# Side-chain swaps in a minibinder for a plant MIP18 family-like protein

The target is a MIP18 family-like domain-containing protein from flowering plants (Mesangiospermae), possibly represented here by a single domain.

Target sequence: MTLGLINANPVVHAKKERIARSDDPHADVDPLEIYDYVRDIRDPEHPYSLEQLSVLSEESITVDEKLGRILIMFTPTIQHCSMATVIGLCLREKLKDHFPPHFKVDIKVAPGSHANEESVNKQLNDKERVAAALENPNLRQLVDECLYSNEL

The binder is a helical miniprotein of 89 residues, starting as: GPGPGYRWFMYHFLQLQLFRMVLKILNDPEIAKHLSEEEIRILLKFMENDDPEDDEIFDAAMAVVDRLMKQGIFKDPYFEMVKEDKAEL

Co-folded model of the target and the binder:
Amino acid sequence: MTLGLINANPVVHAKKERIARSDDPHADVDPLEIYDYVRDIRDPEHPYSLEQLSVLSEESITVDEKLGRILIMFTPTIQHCSMATVIGLCLREKLKDHFPPHFKVDIKVAPGSHANEESVNKQLNDKERVAAALENPNLRQLVDECLYSNEL
Amino acid sequence: GPGPGYRWFMYHFLQLQLFRMVLKILNDPEIAKHLSEEEIRILLKFMENDDPEDDEIFDAAMAVVDRLMKQGIFKDPYFEMVKEDKAEL
Repeated sequence: MTLGLINANPVVHAKKERIARSDDPHADVDPLEIYDYVRDIRDPEHPYSLEQLSVLSEESITVDEKLGRILIMFTPTIQHCSMATVIGLCLREKLKDHFPPHFKVDIKVAPGSHANEESVNKQLNDKERVAAALENPNLRQLVDECLYSNEL
Repeated sequence: GPGPGYRWFMYHFLQLQLFRMVLKILNDPEIAKHLSEEEIRILLKFMENDDPEDDEIFDAAMAVVDRLMKQGIFKDPYFEMVKEDKAEL
């Protein structure tokens, strides 16, 4: 019944074991530490984590410490701008206030999703618009369910 | 500010919520058997639509879901929220 572009039964991967990391306060920003913050976020459509659905992997995170830039590139399970938008909001909300103020965090949909990828990316990187959107209690509830549902 | 950016995110949020309901309907043969050919065409067109501000196809898909809910064939706890929040946009 579903269109060939929509995967009703996505591939689910086992969670990877977490590797212990240094808590040295003088260490550079570690992309694996960032990944640990976001890997357990639940997909909005499926009862699995972004890691389990390959929306994120360890390679999704790029840190340029010298330029103070963090890039998170994700691949939604459903190739639809609205799914990408909600996953991007979850990432933005989970990571808010976790980095020194000179770091810029860019959250982007991987290329090849839908024609409007650049528009989605532009909106997700406007922190004031993201904050205003999350004042809506229904959108906030969905985001919170994705961020905090790992207490199953 | 809360103007155009807020509406942009809300259109996408409401699109995703309806998309999730439509996906549940189309993937459950016990629900989908109650759809006419025209209603299936509407729901499939909605799922392919990447413009959440296209009210014509959004409203058509909402009407299909509303019918199924009123007949007790389908239930979703977010339908009334989508209807109410869409009316405010």

The target's site includes helical residues from C81 to L89 and S119 to E145, loop residues such as P44, E45, H80 and N136, and the N-terminal segment. All structures and outcomes here are computed, with no experimental check. Each mutant is compared with the parent sequence, the best design so far, which is replaced only when a swap improves on it.

## P to L at position 52

What happens when leucine replaces this binder loop proline?

Prediction: The calculation disfavors the mutant. Either residue only grazes target S82, but nearby binder D50 loses its packing and hydrogen bond with target C81. Proline's rigidity may help position the loop.

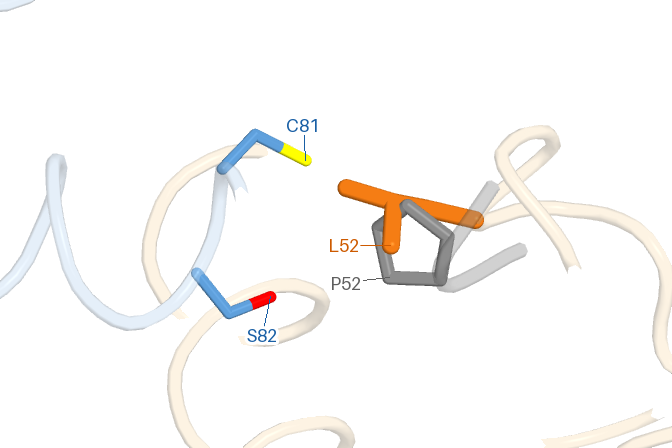
P to L at position 52 near target C81 and S82, with the old side chain gray, the new one orange and target residues blue. Only one of the repeated predictions is pictured each time, with dashes for its possible hydrogen bonds; the discussion ignores those that don't recur across predictions.

## F to V at position 9

How does a small, branched side chain fare here in helix 1?

Prediction: By the model, the mutant is far less likely to bind. Binder F9 nestles among target T85, L89, Q123, L124, R129, V130 and A133. Valine is probably too short to fill that pocket, though the mutant cannot be placed reliably enough to read its contacts.

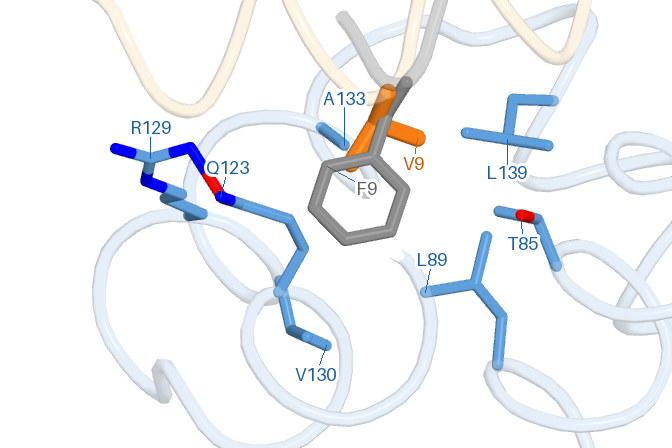
F to V at position 9, with target residues including L89, R129 and A133.

## D to N at position 50

Does removing this binder loop's negative charge at position 50 matter?

Prediction: The outcome is essentially unchanged, and D50 stays. Asparagine keeps the packing against target C81 and the hydrogen bond to its backbone, while losing contact with target H114. The charge appears dispensable.

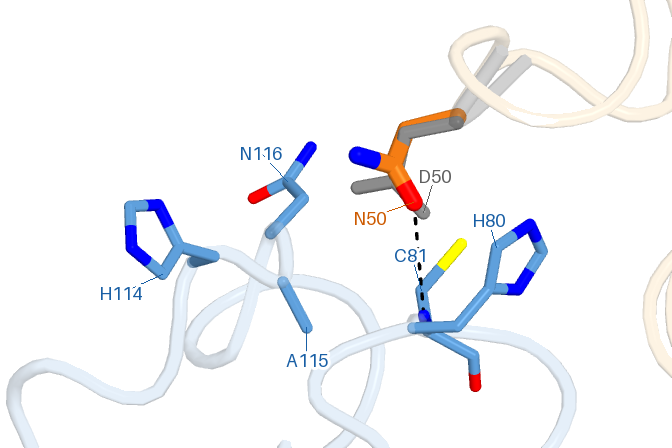
D to N at position 50, with target H80, C81 and H114 among the residues drawn.

## L to F at position 16

What does an aromatic ring do at this point in helix 1?

Prediction: The swap is favored by the calculation and joins the parent sequence. Phenylalanine retains leucine's contacts with target S82, M83 and V86 and also reaches P44 and L142. Fuller coverage of this largely nonpolar patch seems to outweigh the losses: binder R20's salt bridge to target E45, and the hydrogen bonds from binder R20 and D50 to the target backbone.

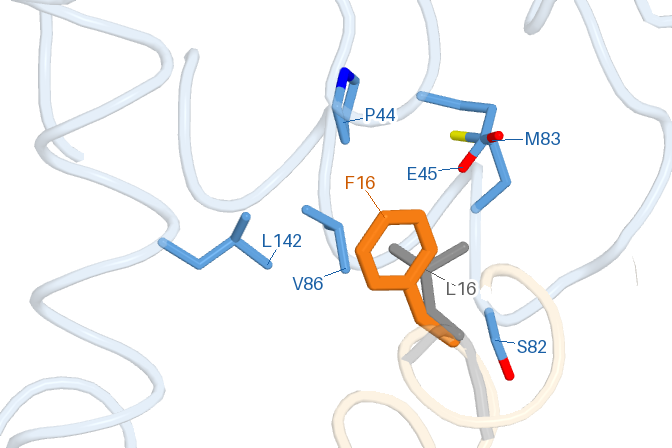
L to F at position 16 among target P44, E45, S82, M83, V86 and L142.

## F to H at position 9

How does one ring compare with another?

Prediction: The calculation strongly disfavors histidine. Binder F9 packs against target side chains such as L89, L124 and V130, whereas the mutant has no dependable placement. A smaller, polar ring presumably suits those greasy neighbors poorly, so aromaticity alone seems insufficient.

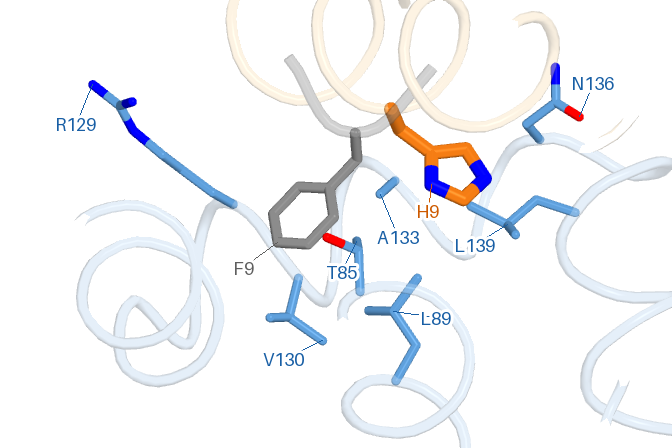
F to H at position 9, overlaid on the parent's pose beside target L89, V130 and A133.

## Q to H at position 15

What follows from exchanging these polar residues in helix 1?

Prediction: The model finds binding about equally likely, so Q15 remains. Glutamine lies against target H80 and S82, while histidine keeps the H80 contact and hydrogen-bonds to S82. Binder P52 gains contact with target C81, but binder H12 loses a hydrogen bond to S82, so the changes may cancel.

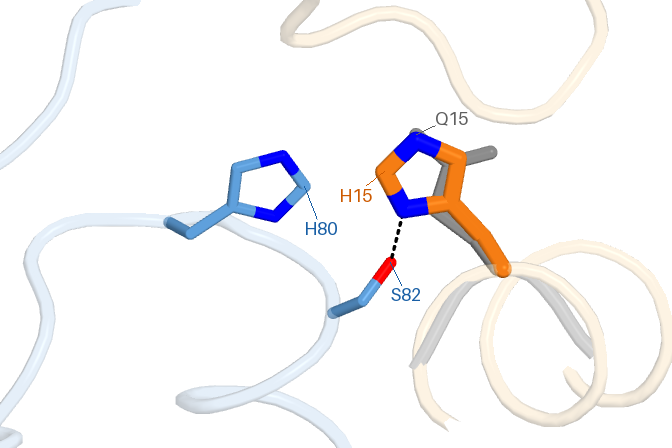
Q to H at position 15 beside target H80 and S82.

## F to D at position 16

How does the interface respond to an acid here?

Prediction: Binding becomes far less likely, by the model. The ring's packing on target P44, S82, M83, V86 and L142 gives way to a backbone hydrogen bond with S82. The binder shifts, and its W8 leaves target T85 and V120. A short, charged group probably cannot cover this patch or repay the cost of shedding water.

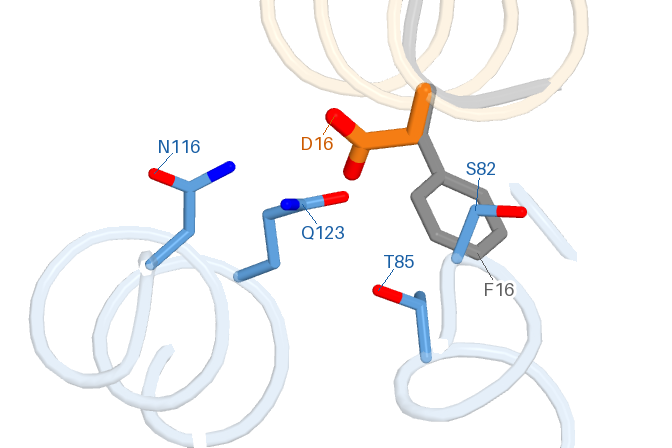
F to D at position 16, with the parent overlaid on the mutant's pose near target S82, T85, N116 and Q123.

## W to S at position 8

What is the effect of a small hydroxyl side chain early in helix 1?

Prediction: This mutant is heavily disfavored by the calculation. Binder W8 spans target T85, V120 and Q123, and with serine no trustworthy arrangement of the complex emerges. The likely cause is the loss of tryptophan's broad packing surface.

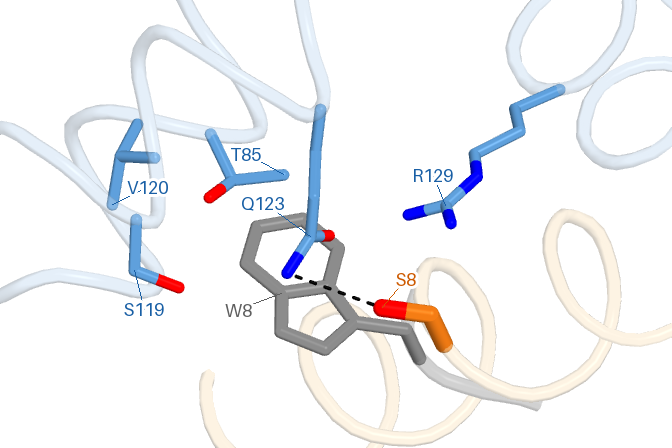
W to S at position 8, with target residues including T85, V120 and Q123.

## D to E at position 85

Does lengthening an acid in helix 5 make a difference?

Prediction: The model makes this mutant more likely to bind, and E85 is carried forward alongside F16. Aspartate hydrogen-bonds to target N138, whereas glutamate bonds to both N136 and N138, plausibly because of its longer reach. Binder M10 also picks up contact with target L139.

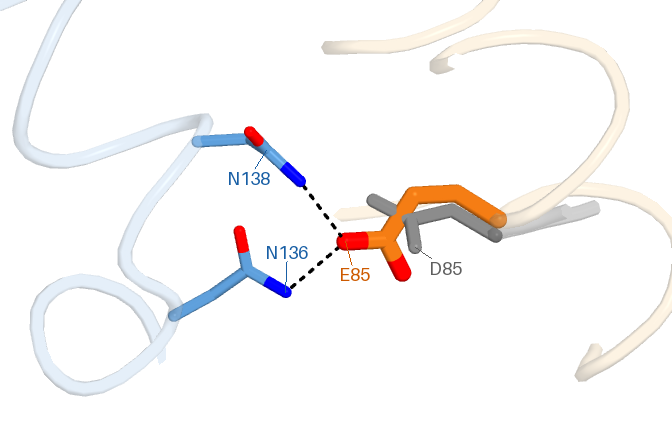
D to E at position 85 beside target N136 and N138.

## E to M at position 85

What if this side chain stays long but becomes nonpolar?

Prediction: The calculation disfavors the swap by a wide margin. Binder E85 hydrogen-bonds to target N136 and N138, while the mutant's placement is too uncertain to interpret. Methionine is a poor partner for amides, suggesting that length helps only with a suitable polar tip.

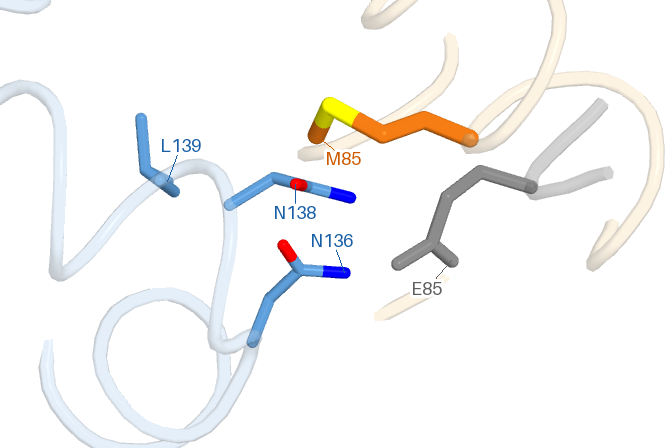
E to M at position 85 near target N136, N138 and L139.

## F to N at position 13

How does an amide fare in place of this helix 1 ring?

Prediction: The mutant is much less likely to bind, by the model. Binder F13 rests on target N138, L139 and L142, but asparagine retains only L139. A new contact between binder M10 and target A133 apparently cannot replace the lost hydrophobic coverage.

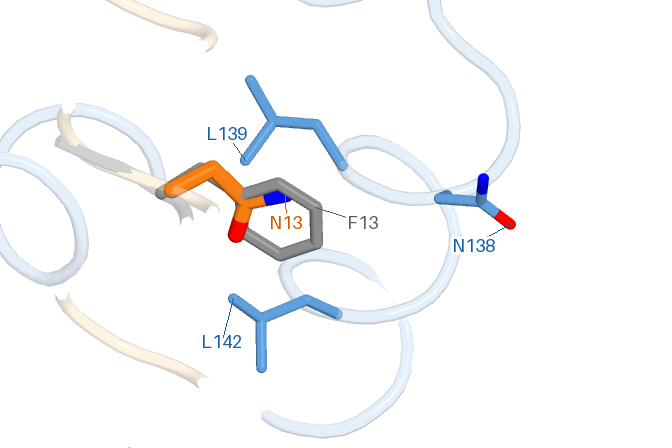
F to N at position 13 against target N138, L139 and L142.

## F to L at position 9

What does leucine do in this pocket?

Prediction: It is disfavored by the calculation, though less severely than valine or histidine. Leucine still meets target L89, R129 and A133 but loses T85, Q123, L124 and V130. Elsewhere, binder D50 regains its contacts with target C81. Together, the swaps at position 9 suggest that the pocket needs both bulk and nonpolar character.

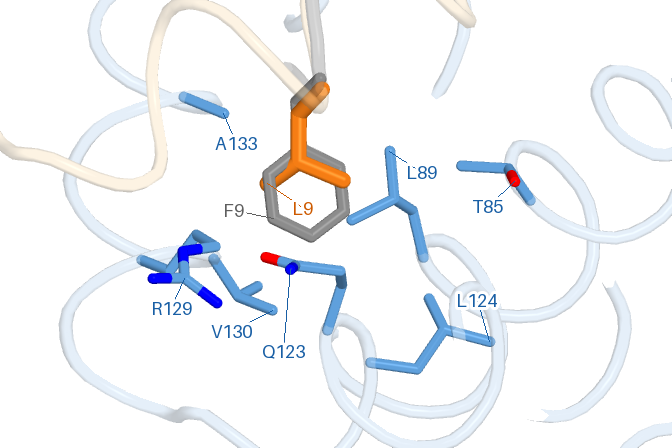
F to L at position 9 among target T85, L89, Q123, L124, R129, V130 and A133.

## H to L at position 12

What comes of making this helix 1 position hydrophobic?

Prediction: The modelled likelihood of binding falls sharply. Leucine touches target C81, S82 and T85 as histidine does, but the hydrogen bonding to S82 disappears, and binder W8 loses contact with target T85. Packing alone seems inadequate beside these hydroxyl-bearing residues.

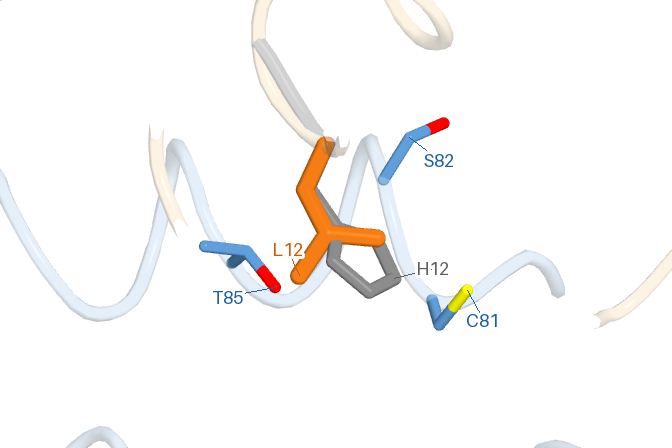
H to L at position 12 beside target C81, S82 and T85.

## Q to H at position 17

How does histidine compare with glutamine at this helix 1 position?

Prediction: The calculation has no clear preference, and the parent sequence keeps Q17. Glutamine only brushes target L142, and histidine makes no consistent contact, so little seems to be at stake. Binder D50 gains a backbone hydrogen bond to target N116 without evident benefit.

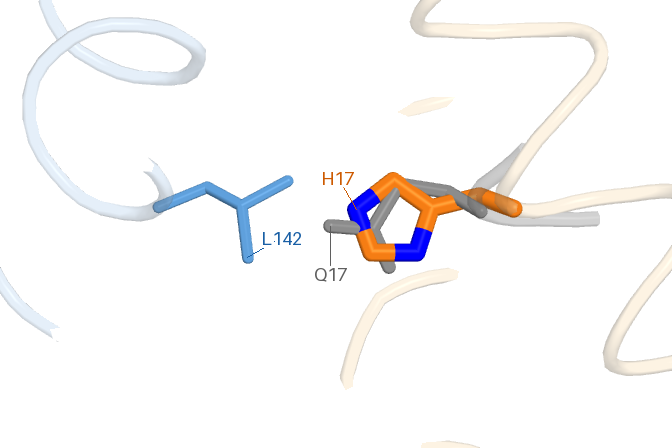
Q to H at position 17 near target L142.

## L to R at position 23

What does a long, positive side chain do farther along helix 1?

Prediction: The calculation favors this mutant, which becomes the parent sequence. Leucine scarcely reaches target E45. Arginine forms a salt bridge with it, packs against target E45 and I78, and hydrogen-bonds to the backbone of target A8. Its reach and complementary charge probably outweigh a hydrogen bond lost between binder H12 and target S82.

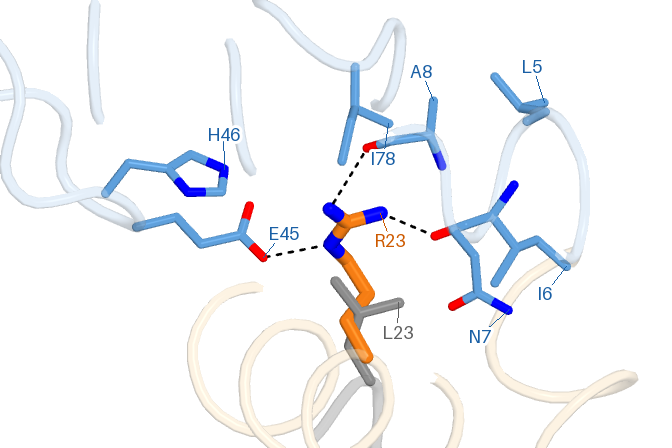
L to R at position 23, with target residues including A8, E45 and I78.

## The resulting design

The best design combines L to F at position 16, D to E at position 85 and L to R at position 23. By the model, it is far more likely to bind than the starting design, and its interface is confidently predicted.

Final sequence: GPGPGYRWFMYHFLQFQLFRMVRKILNDPEIAKHLSEEEIRILLKFMENDDPEDDEIFDAAMAVVDRLMKQGIFKDPYFEMVKEEKAEL

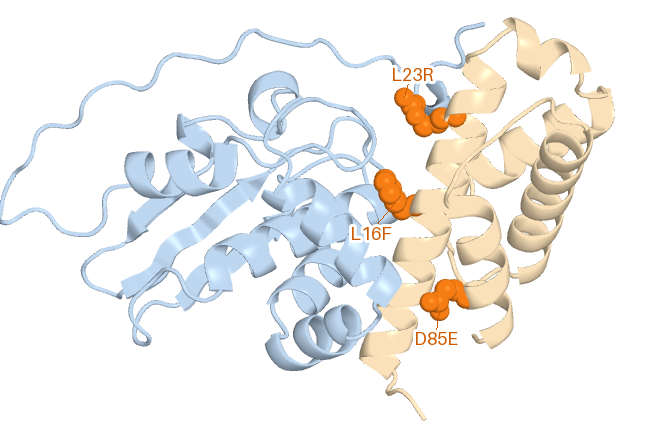
The final complex, with the target pale blue, the binder pale orange and side chains that differ from the start as orange spheres.

## What this target wants from a binder

The predictions favor a helix with large aromatic side chains along one face. Binder W8 covers target T85 and V120, F9 fills the pocket around target L89 and V130, F13 covers target L139 and L142, and F16 lies over target M83 and V86.

Around that core, they favor matched polar groups: binder H12 at target S82, binder E85 reaching target N136 and N138, and binder R23 paired with target E45. Binder positions 15, 17 and 50 tolerate the polar swaps tried.

The calculations argue against smaller or more polar replacements in the aromatic core, nonpolar residues at binder positions 12 and 85, and leucine in place of the binder's loop proline P52.